The binder covered a mostly helical surface on a tail protein from Pseudomonadota, where a patch of nonpolar side chains lay among several acidic ones. The target sequence may represent just one domain of that protein.

Target: MASTYITATGDALDLICLRAYGVQAGAVAQVLEANPEIADIAHRLPAGVEIILPDLAVQDQARQPVRLWD

Starting minibinder, 87 residues: DMRFIKRSAKNLSRRKLIIEIHKNMDELERILKENPSEEIEEEVEEDLREFIKENDAKEEFERHLSFFKRLYSPKLYKIVVKVLAQQ

Predicted starting complex, target first:
Amino acid sequence: MASTYITATGDALDLICLRAYGVQAGAVAQVLEANPEIADIAHRLPAGVEIILPDLAVQDQARQPVRLWD
Amino acid sequence: DMRFIKRSAKNLSRRKLIIEIHKNMDELERILKENPSEEIEEEVEEDLREFIKENDAKEEFERHLSFFKRLYSPKLYKIVVKVLAQQ
Repeated sequence: MASTYITATGDALDLICLRAYGVQAGAVAQVLEANPEIADIAHRLPAGVEIILPDLAVQDQARQPVRLWD
Repeated sequence: DMRFIKRSAKNLSRRKLIIEIHKNMDELERILKENPSEEIEEEVEEDLREFIKENDAKEEFERHLSFFKRLYSPKLYKIVVKVLAQQ
């Protein structure tokens, strides 16, 4: 199930992905596919933008390379 | 023969091109992490150069450089900067 995030001043998509999924590379591209209209401003988002946070491909989100915790 | 990324982003809208750039950068980063050799770095550089040339993507890479610096390893970032300087 996808979720929605409303941006705040100073947000960038890589940091949003880090907070939401625990990863940056790989997640940014998938989020951009779900939000193509923000592609050109993803590096510095204004406040109040609605971002769809899709369920990522299993290996990138649910199966992070060997979880750091036990 | 030794292609790591697709060059099929031609004629995409600007936003679709940006998305394809991110997907290609993700793949190149993965390849460099898995294959830390000078030969692979040269292949990555060539693939990137050809992608930028075929898709006229120099400006889009330049516009997003600070983002790529944060998102990707220093090794890949240096390759991007090098390729852009050669265009």

Binder helix 1 laid I18, I19 and H22 across target V28, A29, L32, P36 and A39. Its R14 and R15 formed salt bridges with target D40, as K23 did with target E33. On binder helix 3, F67 and L71 met target V28, and R70 paired with target D14.

All structures here were modeled, so every effect on binding is a prediction, not a measurement. Each design made swaps in the binder, beginning from the running best.

## Design 1: H64->F + L71->I

H64->F + L71->I brought a large predicted gain and became the running best. On helix 3, H64 had only grazed target A39 and H43, whereas F64 rested against A42 and H43. I71 kept leucine's contacts with target Q24 and A25 but traded V28 for D14. The binder shifted, and its R14 lost the salt bridge to target D40. Better packing by the nonpolar phenyl ring is a plausible cause, though neither swap was made alone.

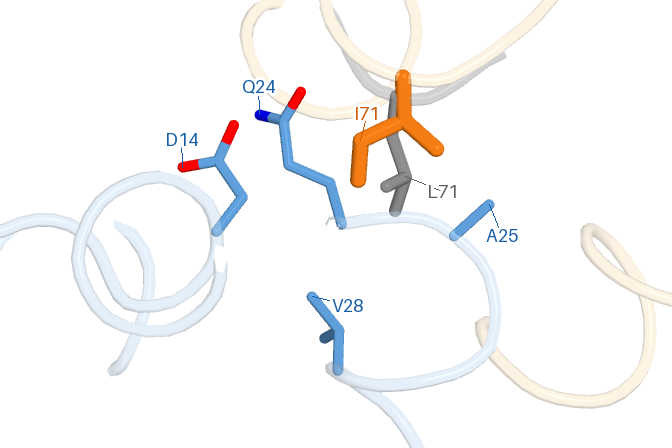
L71->I beside target D14, Q24, A25 and V28, with the old side chain gray, the new one orange and target residues blue. Dashes in these pictures mark polar contacts in a single prediction; some don't hold up in repeat predictions, and the text doesn't count them.

## Design 2: H22->G

With H22->G, predicted affinity was far lower. The histidine on helix 1 had covered target V28, A29 and L32, and without it the binder could not be placed reliably. Glycine probably both left that patch bare and loosened the helix.

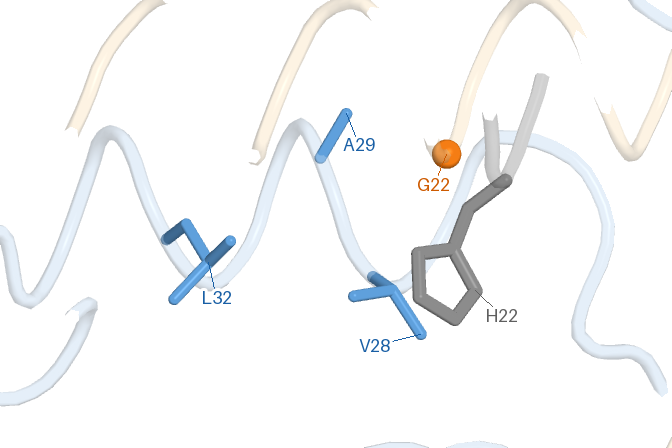
H22->G beside target V28, A29 and L32.

## Design 3: I18->L + R70->P

I18->L + R70->P produced a large predicted loss. I18 had lain against target A39 and D40, while R70 bridged to target D14 and touched L15. No dependable pose emerged. Proline removes the charge and tends to break helices, making it the likelier culprit, but leucine may have contributed.

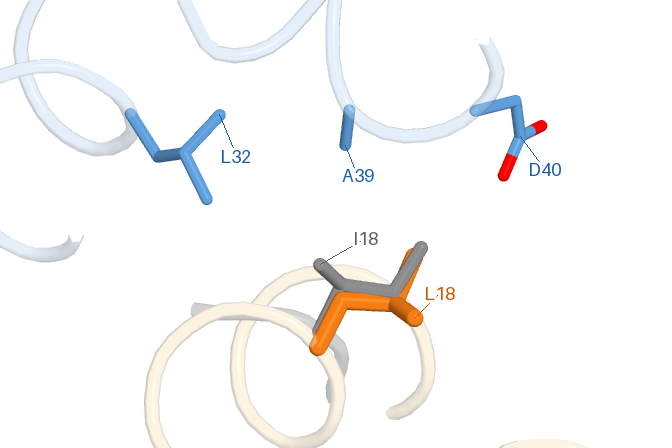
I18->L near target L32, A39 and D40.

## Design 4: I19->M

I19->M sharply lowered predicted affinity. Isoleucine had fitted against target L32, E33 and P36, and methionine left the binding arrangement uncertain. Both are hydrophobic, which suggests that this spot depended on a compact, branched shape.

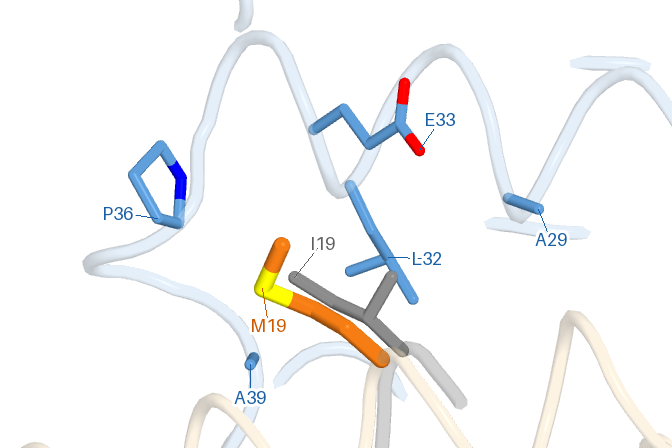
I19->M among target A29, L32, E33, P36 and A39.

## Design 5: F4->P

F4->P gave a predicted loss. In the binder's N-terminal loop, F4 had brushed target V66, while proline made no lasting contact. The pose moved, bringing binder Y72 onto target A25. These small changes do not clearly explain the loss.

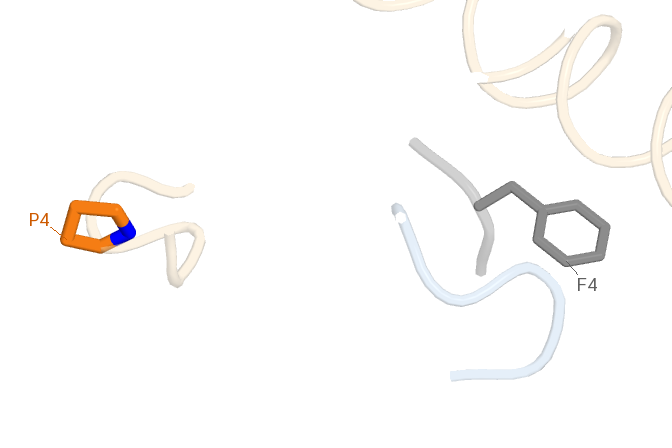
F4->P, with no target residue close enough to draw.

## Design 6: K6->M + E20->D

Predicted affinity was about unchanged after K6->M + E20->D, and the pair was not kept. Loop residue K6 had skimmed target V66, and E20 on helix 1 had skimmed target R63. Neither replacement held a contact, so those glancing touches probably mattered little.

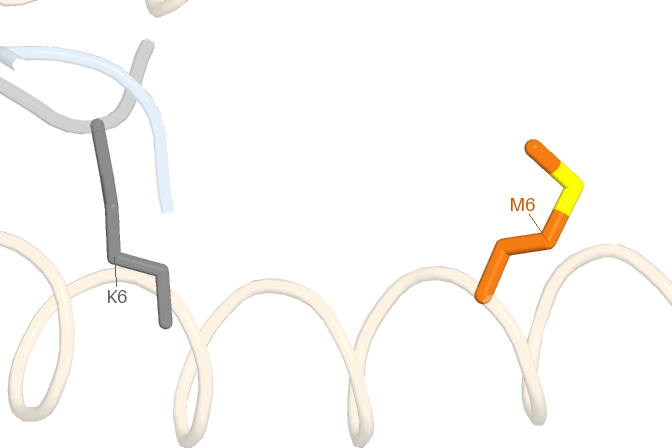
K6->M, with no target residue nearby.

## Design 7: I5->L

I5->L made no appreciable predicted difference, and the running best stood. The binder loop gave up a faint touch on target V66, and binder R15 stopped packing against target D40 as the pose adjusted. Both changes appeared tolerable.

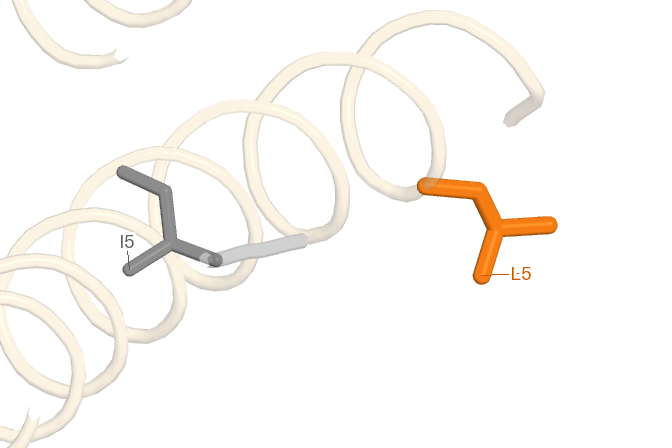
I5->L, too far from the target for its residues to be shown.

## Design 8: I5->W + R70->Y

A large predicted loss followed I5->W + R70->Y. W5 found no stable contact, and Y70 only grazed target D14, where arginine had formed a salt bridge. Binder I71 also left target Q24 and A25. The missing charge pair seems the likeliest cause, although this design could not separate the swaps.

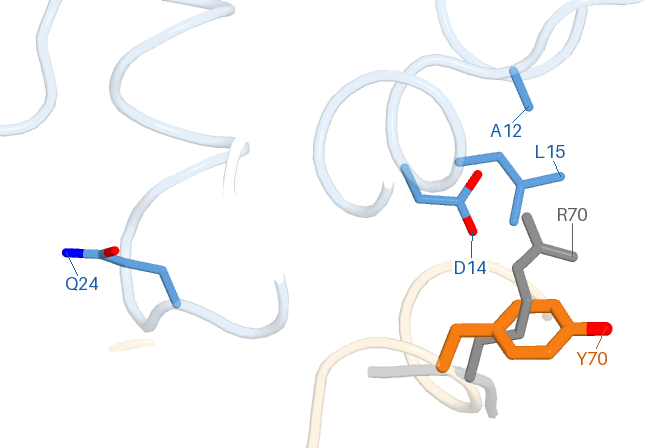
R70->Y near target A12, D14, L15 and Q24.

## Design 9: F67->M

F67->M raised predicted affinity and joined F64 and I71 in the running best. The ring on helix 3 had contacted target A12, L13, D14 and H43, and methionine kept D14 and H43 in a shifted pose. Its flexible chain may have let the helix settle more comfortably, though the contacts alone do not explain the gain.

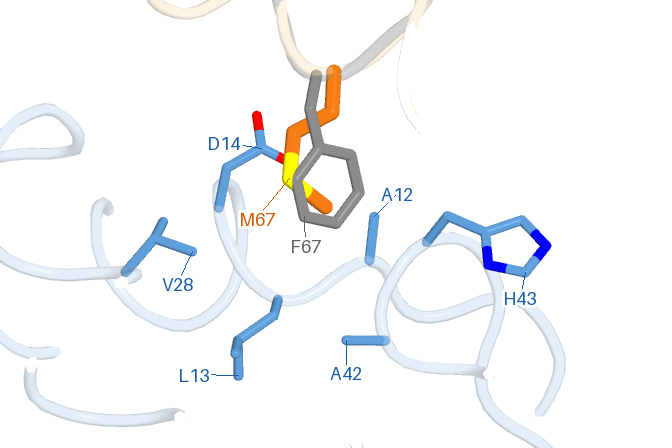
F67->M among target A12, L13, D14 and H43.

## Design 10: I71->L

I71->L, restoring the starting residue, yielded a predicted gain and was carried forward. Leucine kept target D14 and exchanged Q24 and A25 for V28, while binder D26 lost a hydrogen bond to the backbone of target G26. Reaching the nonpolar valine may have helped, as may leucine's greater preference for helices. This hints that F64 drove the gain in design 1, although position 67 had changed since.

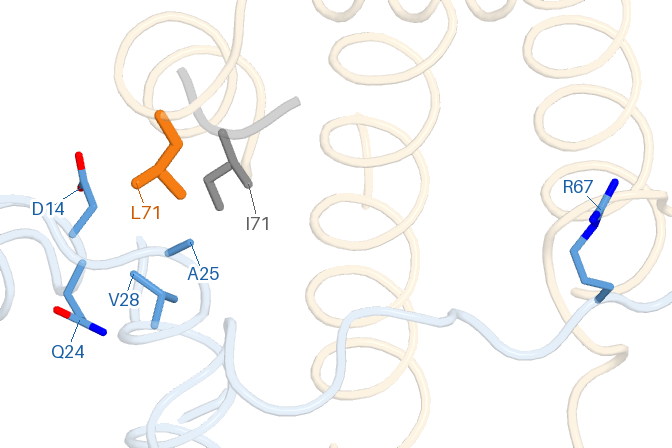
I71->L beside target D14, Q24, A25 and V28.

## Design 11: R3->W + I18->Y

R3->W + I18->Y left predicted affinity much lower. Loop residue W3 picked up a faint contact with target W69, and Y18 lay against target A39 and D40, as isoleucine had. The pose shifted, perhaps to accommodate the bulkier tyrosine, but the contacts do not reveal which swap was responsible.

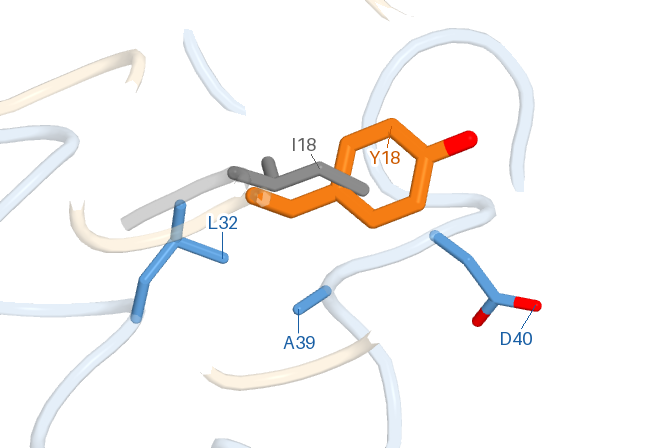
I18->Y near target L32, A39 and D40.

## Design 12: K23->E

The charge reversal K23->E caused a predicted loss. Lysine on helix 1 had packed against target E33 and formed a salt bridge with it. Glutamate put a negative charge beside that same acid, presumably turning attraction into repulsion.

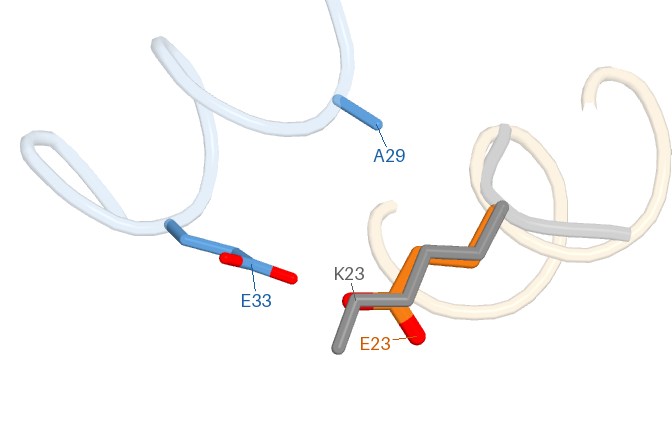
K23->E beside target A29 and E33.

## Design 13: R70->Y

On its own, R70->Y gave a large predicted loss. Arginine's salt bridge to target D14 and its packing against L15 vanished, and tyrosine held no contact in their place. As the binder moved, its R63 also let go of target D40 and H43. This swap was therefore damaging without W5, probably because a neutral ring cannot replace the charge pair.

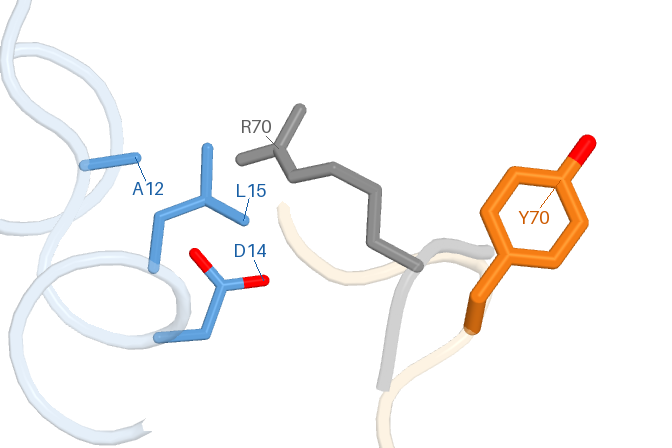
R70->Y near target A12, D14 and L15.

## Design 14: H22->I

H22->I left predicted affinity essentially level and was not adopted. Isoleucine covered target V28, A29 and L32 just as histidine had. Set beside the glycine result, this suggests that the position needed a side chain to fill the space, with histidine's polar atoms being dispensable.

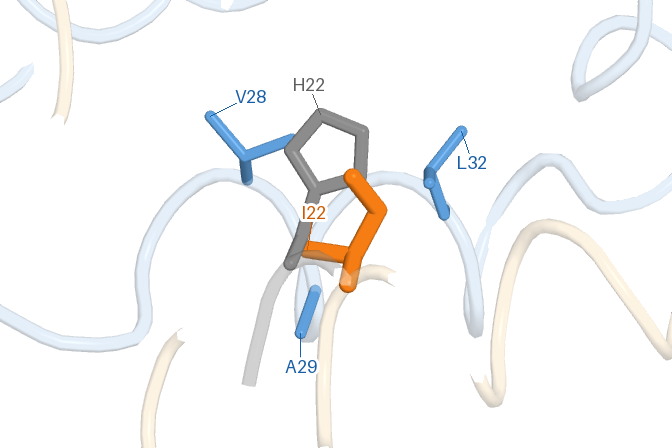
H22->I against target V28, A29 and L32.

## Design 15: H22->Y + E42->K

Predicted affinity fell with H22->Y + E42->K. Y22 still covered target V28, A29 and L32, and binder position 42, on helix 2, had no regular contact before or after. However, binder I19, K23 and F64 lost packing against target P36, E33 and A42, respectively. Tyrosine may have been large enough to displace them, though an effect of K42 cannot be excluded.

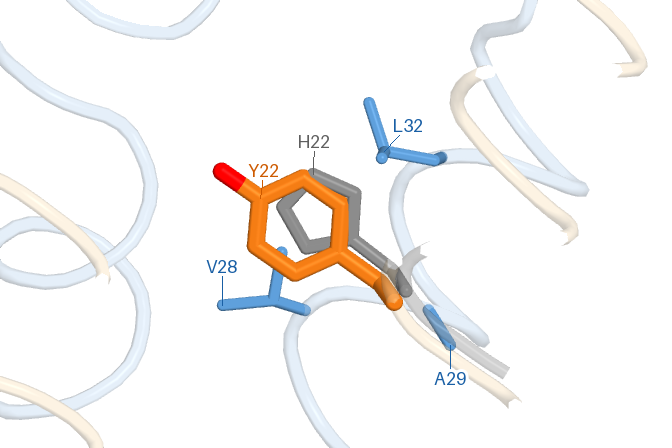
H22->Y against target V28, A29 and L32.

## Design 16: R63->K

R63->K was predicted to be roughly neutral, so arginine stayed. From helix 3, lysine preserved both the hydrogen bond to the backbone of target D40 and the packing against H43. Either long, positive hydrogen-bond donor apparently served.

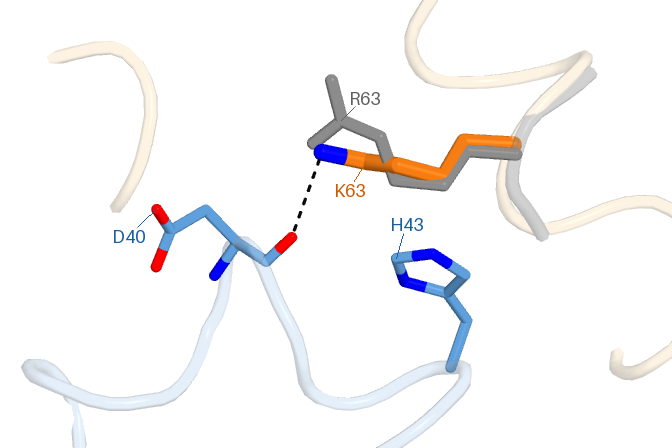
R63->K beside target D40 and H43.

## Design 17: R63->L + R70->I

R63->L + R70->I led to a steep predicted loss. L63 still touched target D40 and H43, but its side chain could not donate the hydrogen bond. I70 lost the bridge to target D14 and merely brushed L15, while binder F64 came away from target A42 and H43. Hydrophobic residues seemed poor substitutes for these polar links, though each swap's share is unknown.

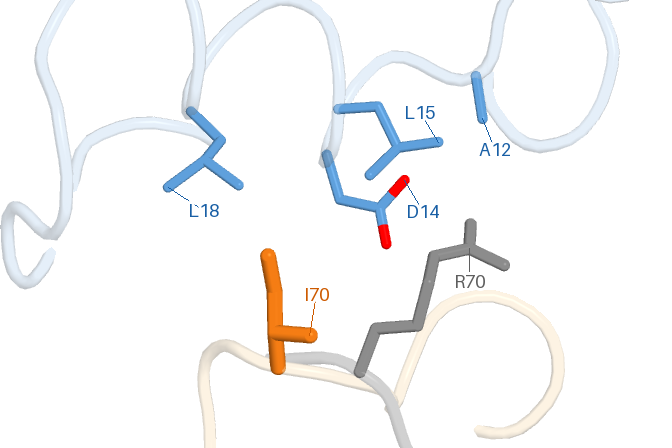
R70->I near target A12, D14, L15 and L18.

## Design 18: I19->R + R70->M

After I19->R + R70->M, predicted affinity was far lower, and no trustworthy pose was found. Arginine would bring a long, charged chain to where I19 had met target L32 and P36, and methionine could not form a salt bridge with target D14. Either might have sufficed.

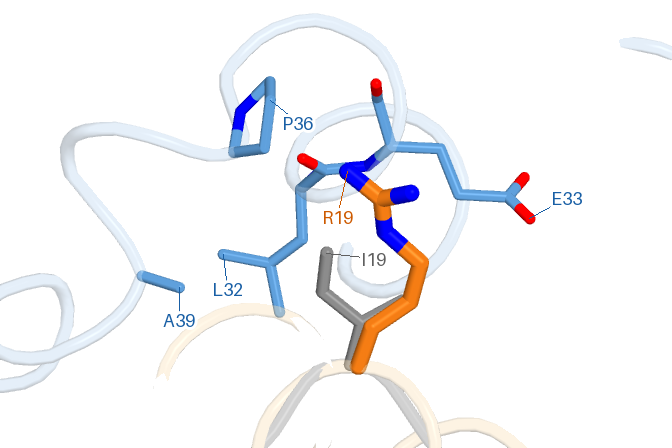
I19->R laid onto the earlier pose, near target L32, E33, P36 and A39.

## Design 19: D1->Y

D1->Y resulted in a large predicted loss. Neither residue at the binder's N-terminus made sustained contact with the target. The pose shifted and binder L71 reached target Q24, but the contacts do not account for the result.

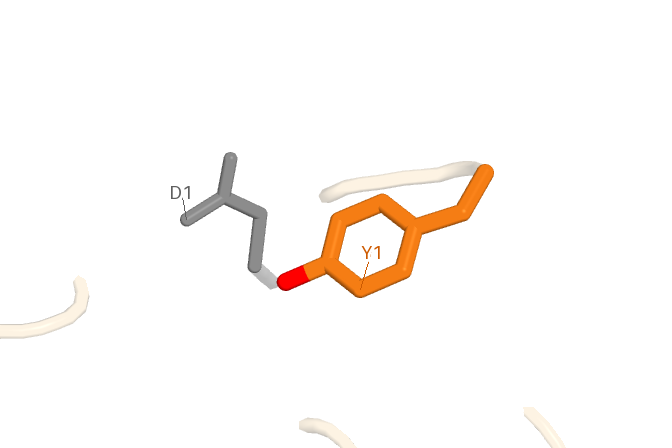
D1->Y, with no target residue within drawing range.

## What this target wants from a binder

The best overall was design 10, which differed from the start by H64->F + F67->M. It had a confidently modeled interface and far higher predicted affinity.

Final binder: DMRFIKRSAKNLSRRKLIIEIHKNMDELERILKENPSEEIEEEVEEDLREFIKENDAKEEFERFLSMFKRLYSPKLYKIVVKVLAQQ

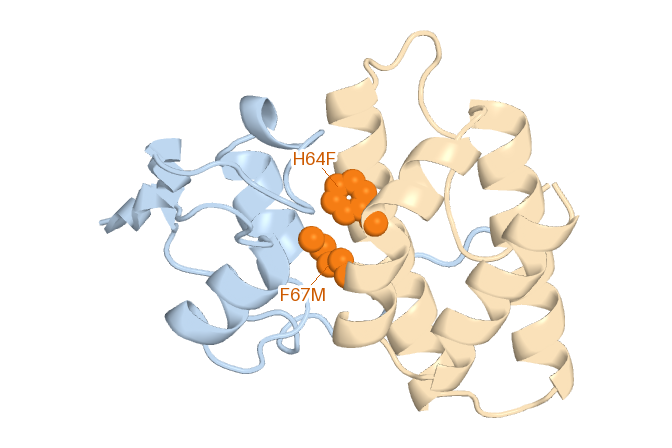
The final complex, with the target pale blue, the binder pale orange and the changed side chains, F64 and M67, as orange spheres.

Overall, the predictions favored closely fitted packing bordered by positive charges. On binder helix 1, that meant isoleucine at 19 against target L32 and P36, and a medium-sized residue, histidine or isoleucine, at 22. On helix 3, they favored F64 against target A42 and H43, flexible M67 near D14 and H43, and L71 reaching V28. Binder I18 also lay in the interface, but was only swapped alongside other residues.

For the target's acids, the predictions favored binder R70 at target D14, since every design replacing it suffered a large predicted loss, and binder K23 at target E33. Binder R15, never swapped, paired with target D40, whose backbone accepted a hydrogen bond from either arginine or lysine at binder position 63.

The predictions argued against an uncharged residue at binder position 70, an acid at 23, glycine at 22 and a longer chain at 19. Less certainly, they disfavored tyrosine at 18 or 22. The predicted losses from F4->P and D1->Y also counseled care with the N-terminal loop, however little it touched the target.